# Side-chain swaps in a nanobody against a MutT protein

The target is the mutator MutT protein from Lactobacillaceae.

Target sequence: MKKDYIQDLRQKVGHAPLILNFAGGILVNEKNEILLQKRSDFNSWGLPGGAMEFGESAEDACVREFREETGLKVKVESLLGVSTDFIQHYPNGDVAQAVVIEFIVELVGKTNQSISSETLDLEYFAQDNLPRIFNRQHLKFINHYFSKNYPFFK

Starting nanobody, numbered sequentially along its chain: QVQLVESGGGLVQAGGSLRLSCAASGYTGGIDLMGWFRQAPGKEREGVAAMYSDDGGTLYADSVKGRFTISRDKGKNTVYLQMDSLKPEDTATYYCAAIGVYYGGGPVYQWGQGTQVTVSS

Co-folded model of the target and the binder:
Amino acid sequence: MKKDYIQDLRQKVGHAPLILNFAGGILVNEKNEILLQKRSDFNSWGLPGGAMEFGESAEDACVREFREETGLKVKVESLLGVSTDFIQHYPNGDVAQAVVIEFIVELVGKTNQSISSETLDLEYFAQDNLPRIFNRQHLKFINHYFSKNYPFFK
Amino acid sequence: QVQLVESGGGLVQAGGSLRLSCAASGYTGGIDLMGWFRQAPGKEREGVAAMYSDDGGTLYADSVKGRFTISRDKGKNTVYLQMDSLKPEDTATYYCAAIGVYYGGGPVYQWGQGTQVTVSS
């Protein structure tokens, strides 16, 4: 069972505005196609990544999220960018400002815990064949990667 | 937060049709999908149909494909569920939902109060 840092915070603070820190990465294959994951809730595609836990660096969180969500072992090659000023309002009244540190990562192996019984879908996509990306912040990182406009920061 | 008001439920004979409406008011930002869920007595709430806020793409449960159609008005603040060829198995309380998704997290829901649909055999 994956821990849910955000849910734990919300139990304590309700809908109060939060600044939340996320880390993720872009992994490409030899065809320069990016790895995206589809979550089981409503066909939403995005970059692997998630909330930083207390005590983690952004690099640690990126590597952990890749392992947990994709079963892939990666290492950070370089910084793609940092996006800090995105404020998201949610239908239930939650408000969060997302600080996202995104890396370019390199595949170094697989884990034995890559379980096919999960409903997660993983696929590489070419720039001209991207699926629906669940939010603009992910799409911004993807566009910066393909335009070779990195590292960027805001 | 968004406020959702459903209408259009009722009693109908098998083979009949109903159209549900869901009007959204208040703060409507941060909605990635709007859609319909249903819950029959003694069962888990299940997704029926949903529509993406940005491009209008649609999703349907297999049990309703070809019979139910989700749509929205020009302002995108009202979502409809056209239910045709209704079966007794479609009897349930139908809930409108507004759905947001955290970066790297799970969905966040806001629900309406629900509207009853009863299909008599």

All structures and effects described here come from computational prediction, and real binding may differ.

## The CDR loops and the target's Phe42 and Tyr90

Trial 1 made the swap G104L in the nanobody's CDR3, where Gly104 grazed the target's Arg39, Gly49, Gly50 and Glu69. The variant was a poorer predicted binder, so the starting design remained the template, the best design so far and the basis for further swaps. No reliable binding pose emerged, perhaps because a branched, nonpolar side chain suited this partly charged spot poorly.

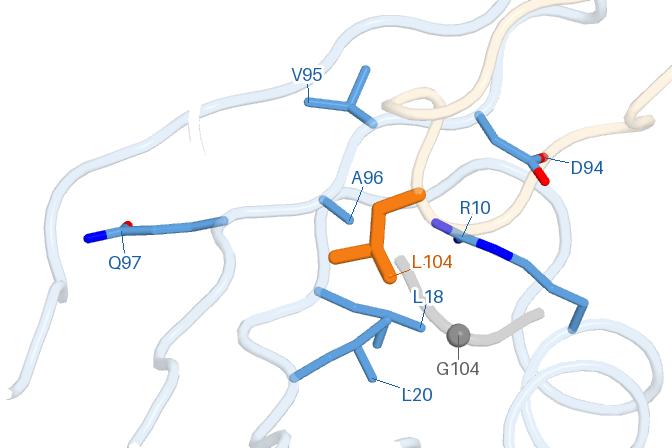
G104L with the target's Arg10, Leu20 and Asp94, showing the old side chain in gray, the new one in orange and target residues in blue. In every panel, a dashed line is a polar contact in that particular model; a bond that most other predictions lack is treated as absent in the text.

Trial 2 combined Y52I+L59F in CDR2. Tyr52 lay against the target's Arg132, and Leu59 against its Phe42. The pair was predicted to impair binding severely, and the template stayed. The complex could not be modelled with confidence. Losing a flat ring beside arginine or crowding Phe42 could each have been responsible.

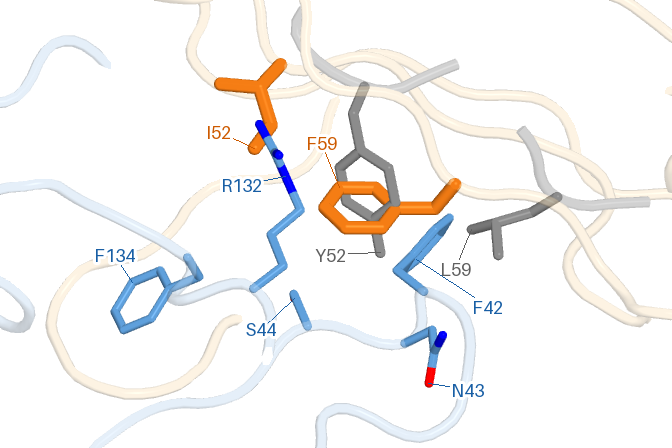
Y52I+L59F with the target's Phe42 and Arg132.

Trial 3 paired L33N+G100A. Leu33 in CDR1 rested on the target's Phe42, while Gly100 in CDR3 only brushed its Tyr90 and Pro91. The predicted effect was positive, and this variant became the template. Ala100 now sat against Tyr90 and Pro91, whereas Asn33 kept little contact with Phe42. Elsewhere, the nanobody's Gly30 traded a backbone hydrogen bond with the target's His89 for one to Gln88, and its Tyr103 gained a bond to the target's Pro48 backbone. The added methyl plausibly filled a small gap, though this trial could not separate the swaps.

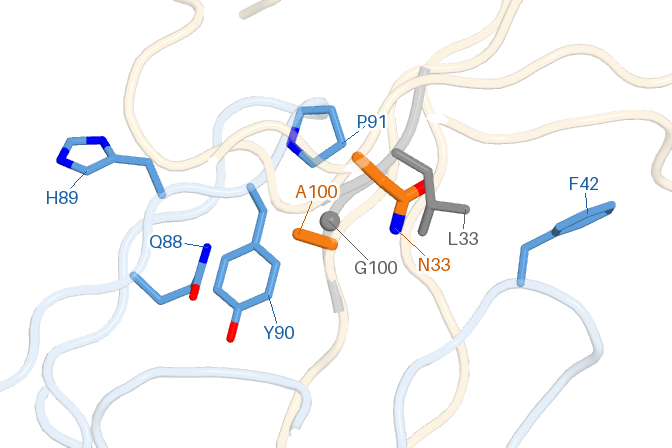
L33N+G100A with the target's Phe42, Tyr90 and Pro91.

Trial 4 tested G30Q+Y103L. The backbone of Gly30 bonded to the target's Gln88. Tyr103 nestled among target residues including Phe22, Pro48, Val100, Phe134 and His138, hydrogen bonding to Glu102 and the backbone of Leu47 and Pro48. This was a far poorer predicted binder and was set aside. It had no dependable pose. Leucine can neither fill a tyrosine's space nor supply its hydroxyl, making Y103L the likelier cause, although Gln30 may have contributed.

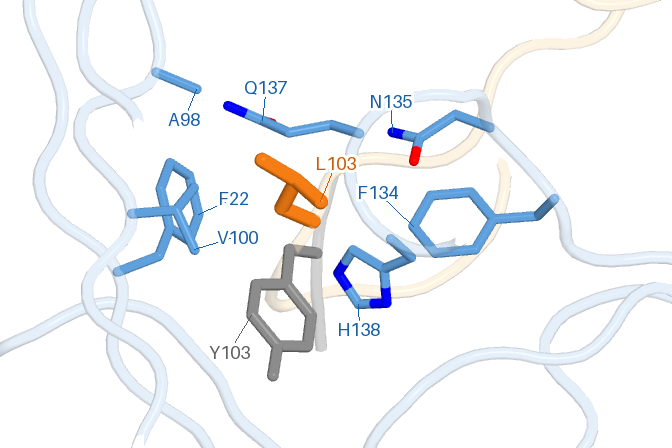
Y103L with the target's Phe22, Val100, Phe134 and His138.

Trial 5 introduced Y52V+G106L. Tyr52 lay against the target's Arg132 and bonded to its Phe42 backbone, while Gly106 in CDR3 had no lasting contact. The swaps were predicted to be highly damaging, leaving the template unchanged. Val52 touched Phe42 and bonded to Arg132 through its backbone, and Leu106 reached the target's Asp4, Gln7 and Glu118. New contacts were therefore no guarantee of improvement. As in trial 2, the missing ring at position 52 was a suspect, but a leucine among polar residues could also have been costly.

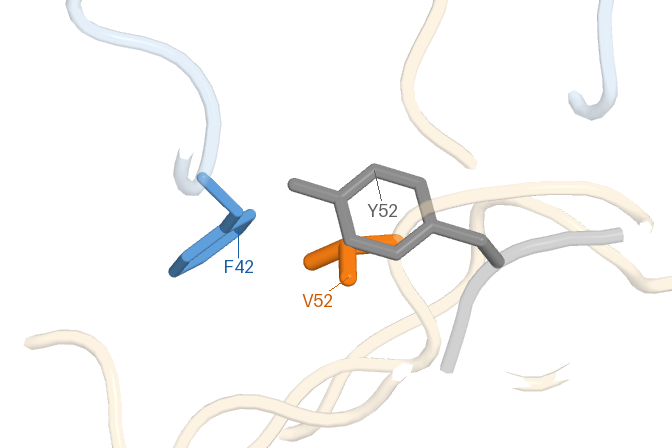
Y52V with the target's Phe42.

## CDR3 and the target surfaces around it

Trial 6 made A100L+Y102Q. Ala100 contacted the target's Tyr90 and Pro91. Tyr102 lay against the target's Ile6, Leu20 and Tyr90 and hydrogen bonded to Arg10 and Asp94. The predicted effect was strongly negative, and neither swap was kept. The nanobody's placement became uncertain. Leucine may have overfilled the space that held a methyl, and glutamine, although able to hydrogen bond, lacks tyrosine's broad nonpolar face.

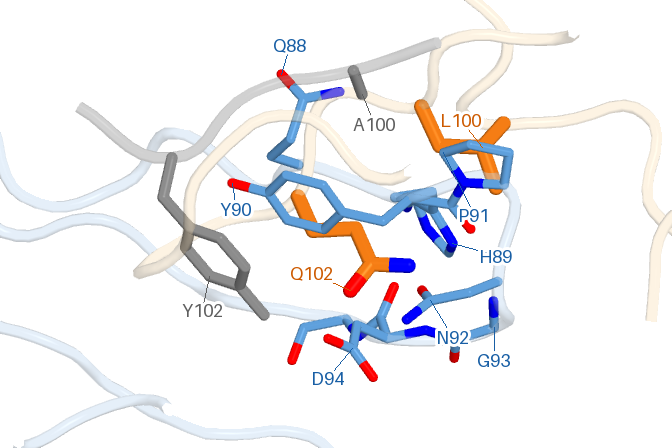
A100L+Y102Q with the target's Tyr90, Pro91 and Asp94.

Trial 7 turned to V108I+Y109S, late in CDR3. Val108 sat against the target's Tyr90, Pro91 and Asn92, and Tyr109 skimmed the last two. Together they were predicted to impair binding greatly, so the template stood. No trustworthy pose was found, and the old contacts hardly explain so large a loss. Isoleucine may have crowded the site, or Tyr109 may have supported the shape of CDR3.

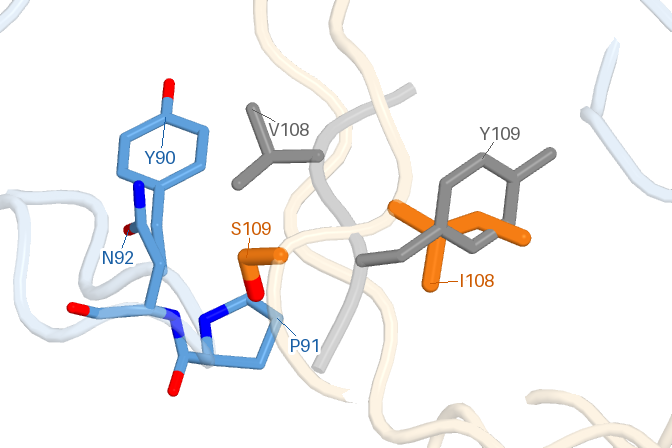
V108I+Y109S with the target's Tyr90, Pro91 and Asn92.

Trial 8 replaced CDR3 glycines with G104N+G106D. Gly104 lightly touched the target around Arg39 and Gly50, and Gly106 had no persistent partner. The pair was predicted to be tolerated but brought no clear gain, and was not adopted. Asn104 settled against the target's Gly50, while Asp106 came near the like-charged Asp4. A small gain and a repulsion may have cancelled. Position 104 seemed able to take a side chain, with polar asparagine apparently suiting it better than leucine.

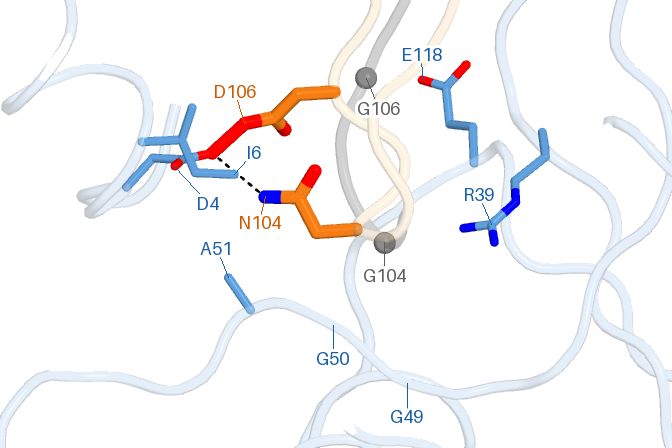
G104N+G106D with the target's Asp4, Arg39 and Gly50.

Trial 9 brought aromatic rings into CDR3 with A98W+V101Y. Ala98 touched the target's Pro91, and Val101 its Phe134. The result was a poorer predicted binder, and the template was retained. Trp98 spread across the target's His89, Tyr90 and Pro91, while Tyr101 kept Phe134 and added a backbone bond to Tyr90. However, the nanobody's framework residues Gln1 and Val2 lost their hold on the target's Asn92 and Pro91. The added bulk may have displaced the nanobody's N-terminus.

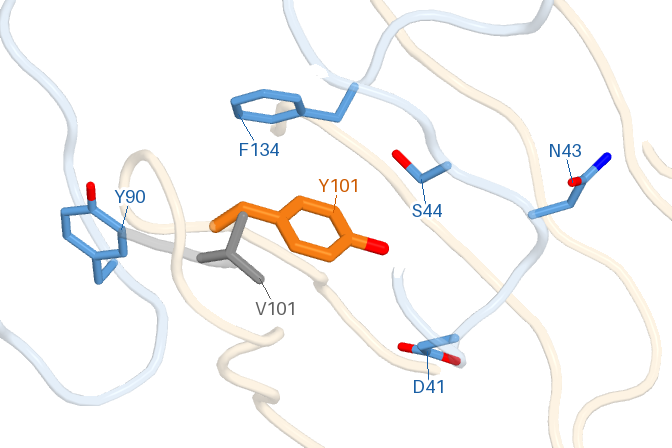
V101Y with the target's Tyr90 and Phe134.

Trial 10 tried V101E alone, again replacing the valine beside the target's Phe134. The predicted effect was neutral, so Val101 stayed. Glu101 formed a salt bridge with the target's Arg39 instead of touching Phe134. At the target's Phe42, the nanobody's Asn33 gained contact and its Tyr52 lost a hydrogen bond. Charged groups must shed water to pair up, which may explain why the bridge only matched the nonpolar contact it replaced.

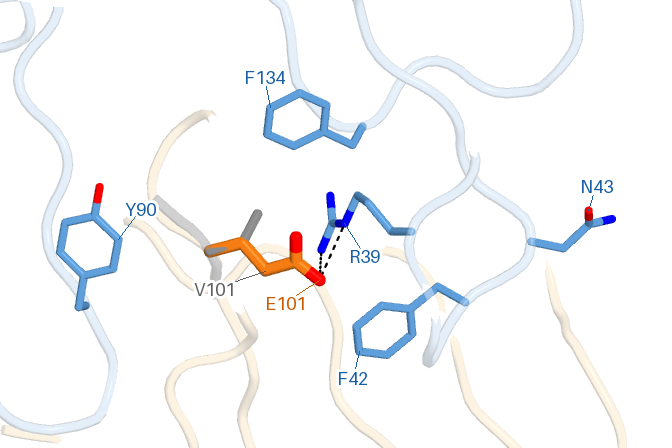
V101E with the target's Arg39 and Phe134.

## The target's Gln88 strand, Asp94 and Arg132 loop

Trial 11 combined G30N+D54Y. Gly30 in CDR1 bonded through its backbone to the target's Gln88, and Asp54 in CDR2 formed a salt bridge with its Arg132. The swaps were predicted to improve binding, and both entered the template. Tyr54 lay against the target's Asn135 and Arg136, hydrogen bonding to the Ile133 backbone and, through its own backbone, to Arg136. Asn30 kept the Gln88 bond and paired its backbone with the target's His89, which the nanobody's Ile31 now also touched. Broader contact at both sites probably outweighed the lost salt bridge.

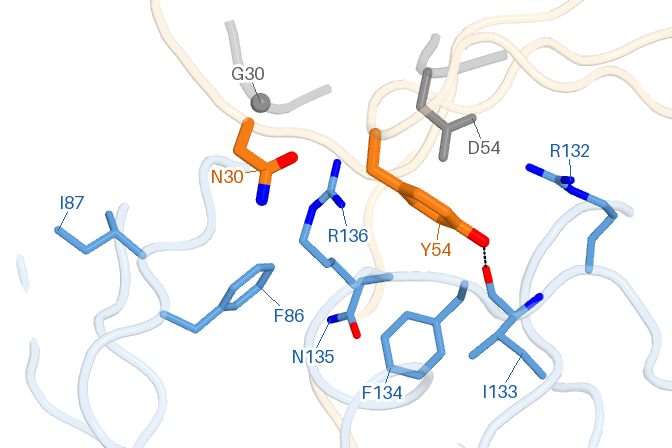
G30N+D54Y with the target's Ile87, Arg132, Ile133, Asn135 and Arg136.

Trial 12 tested Y102F+G105H in CDR3. Tyr102 contacted the target's Ile6, Leu20 and Tyr90 and bonded to Arg10 and Asp94, while Gly105 just reached its Arg39 and Glu118. This was a much poorer predicted binder and was dropped. Phe102 retained only Tyr90, His105 made glancing contact with the target's Asp4 and Arg39, and the nanobody's Asn30 and Ile31 lost their contacts with the Gln88 strand. The tyrosine hydroxyl may have held the ring in place, although the histidine's share was unresolved.

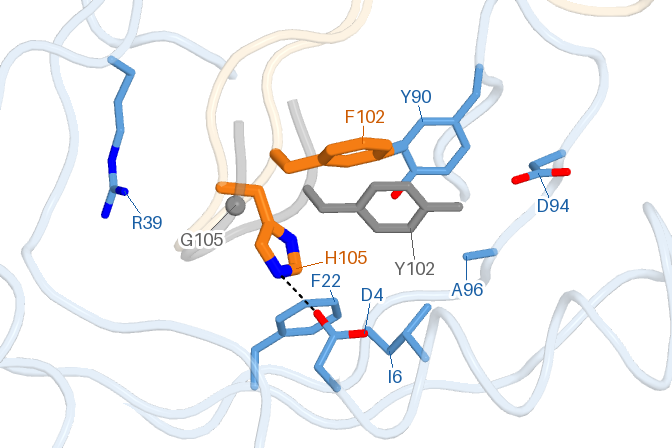
Y102F+G105H with the target's Ile6, Tyr90 and Asp94.

Trial 13 made the single reversal Y54D, removing the tyrosine that engaged the target's Ile133, Asn135 and Arg136. It was predicted to be damaging, and Tyr54 was kept. Asp54 restored the salt bridge with the target's Arg132, but the nanobody's Asn30 and Ile31 let go of the Gln88 strand. This isolated a benefit of Tyr54 and suggested that it also helped seat CDR1.

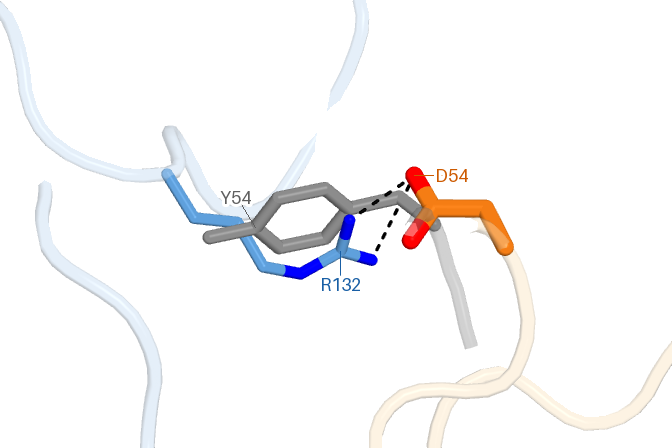
Y54D with the target's Arg132.

Trial 14 made D32N in CDR1, where Asp32 hydrogen bonded to the target's Gln88. The predicted effect was sharply negative, and the template stayed. The variant had no well-defined pose. Asparagine is similar in size and can also bond to glutamine, so that contact alone does not explain the loss. The carboxylate may have been a better acceptor or helped shape the loop.

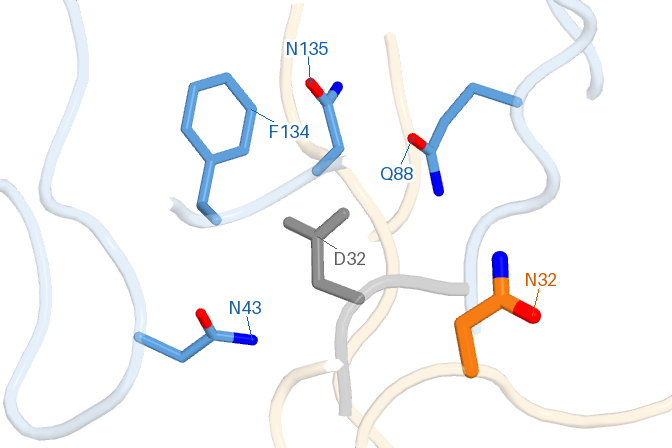
D32N with the target's Gln88, Phe134 and Asn135.

Trial 15 tried N30F at the CDR1 residue whose backbone bonded to the target's Gln88 and His89. The swap was predicted to impair binding and was not carried forward. Phe30 found no stable partner, and the nanobody's Ile31 lost contact with His89. Glycine and asparagine had both allowed backbone bonding here, and both adopt backbone angles that are difficult for other residues, so loop shape may have mattered more than side-chain surface.

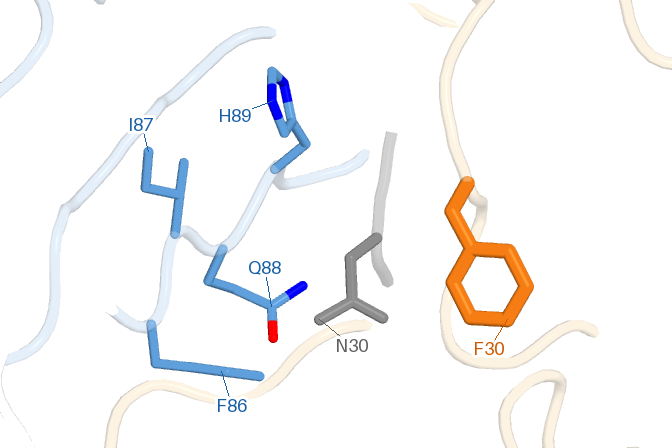
N30F with the target's Ile87, Gln88 and His89.

Trial 16 tested Y54N, replacing the ring that lay against the target's Asn135 and Arg136 and bonded to the Ile133 backbone. The variant was a far poorer predicted binder, so the template held. Its pose could not be established. Asparagine offers neither tyrosine's surface and reach nor aspartate's charge for the target's Arg132, which may be why it fared worse than either.

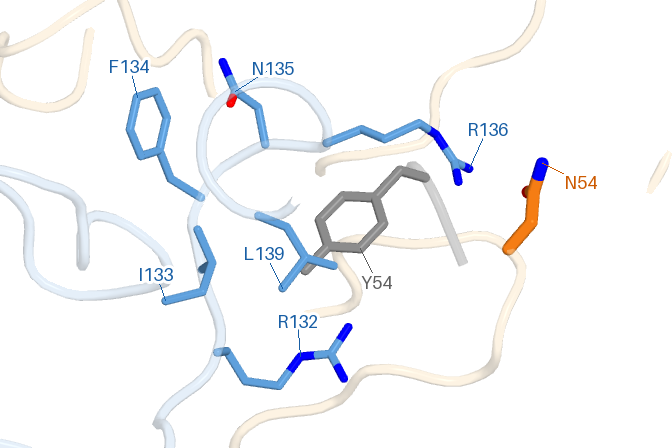
Y54N with the target's Arg132, Ile133, Asn135 and Arg136.

Trial 17 joined the reversals Y54D+A100G. Tyr54 engaged the target's Ile133, Asn135 and Arg136, and Ala100 rested on its Tyr90. The pair was predicted to be very damaging and was discarded. No convincing pose remained. Since Y54D alone had cost less, the Ala100 methyl appeared to contribute, either by touching Tyr90 or by stiffening CDR3.

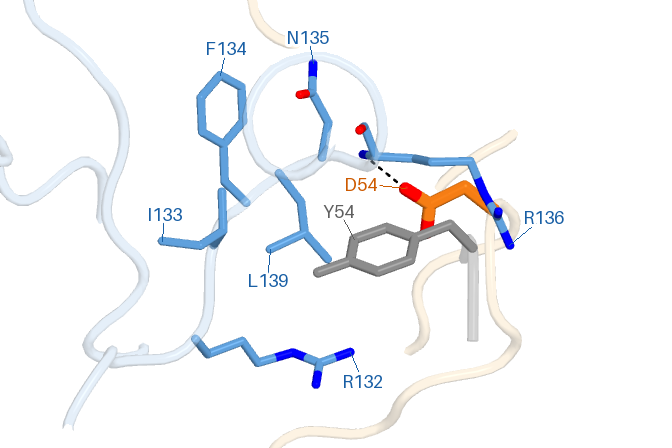
Y54D with the target's Arg132, Ile133 and Arg136.

Trial 18 made Y52F in CDR2, where Tyr52 lay against the target's Arg132. The swap was predicted to be advantageous and became part of the template. Phe52 kept Arg132 and added contact with the target's Ser44. The hydroxyl had no bond to the target in the preceding template, so removing it may have let the ring settle closer. This fit the earlier losses with isoleucine and valine, which lack a ring, though both had come with another swap.

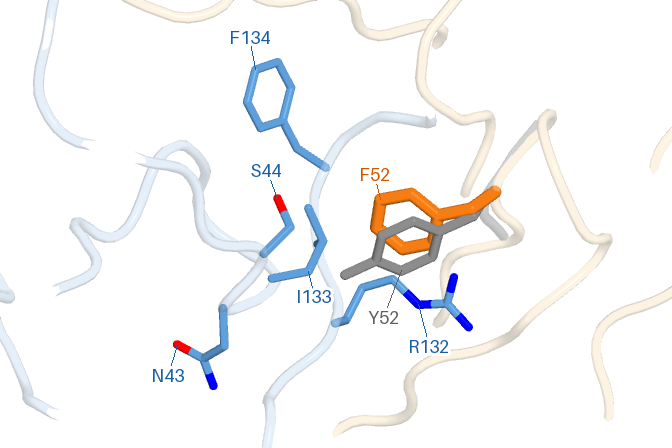
Y52F with the target's Ser44 and Arg132.

## The whole interface

The best design overall carried G30N+L33N+Y52F+D54Y+G100A. It was a far better predicted binder than the starting nanobody, with a confidently modelled interface.

Final sequence: QVQLVESGGGLVQAGGSLRLSCAASGYTGNIDNMGWFRQAPGKEREGVAAMFSYDGGTLYADSVKGRFTISRDKGKNTVYLQMDSLKPEDTATYYCAAIAVYYGGGPVYQWGQGTQVTVSS

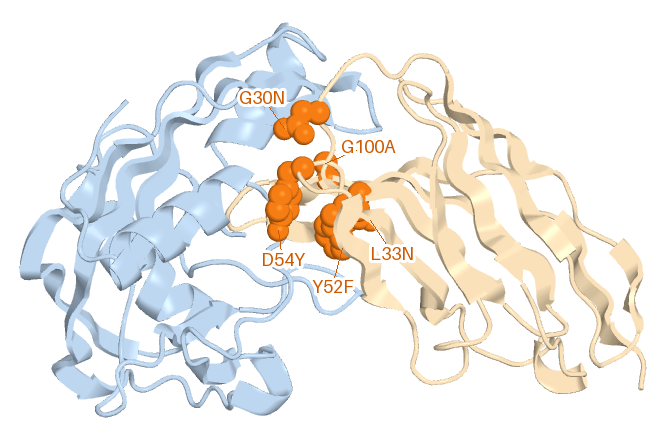
The final complex, with the target in pale blue, the nanobody in pale orange and side chains that differ from the start as orange spheres.

The predictions favor keeping the nanobody's Tyr102 and Tyr103, each matching a target site that combines nonpolar surface with polar partners. Tyr102 meets Ile6, Leu20 and Tyr90 while bonding to Arg10 and Asp94, and Tyr103 meets Phe22, Val100 and His138 while bonding to Glu102 and the Pro48 backbone. Both were only replaced alongside other swaps, so their importance is inferred.

Along the target's Tyr90, Pro91 and Asn92, the models favor compact nanobody side chains, namely Ala98, Ala100 and Val108, with room left for the N-terminus. The target's Gln88 strand appears best matched by the nanobody's Asp32 and by Asn30 with its backbone bonds. Around the target's Arg132 and Arg136, aromatic CDR2 residues are preferred: phenylalanine at 52 and tyrosine at 54. The nanobody's Phe37, Ala50 and Leu59 provide nonpolar cover for the target's Phe42.

The predictions argue against small polar residues at nanobody position 54, neutralizing Asp32, phenylalanine at 30 and leucine at 104. Less directly, they discourage losing the ring at 52 or adding bulk at 98 and 100. Position 101 accepts valine or glutamate about equally, and a salt bridge is not in itself expected to improve binding to this target.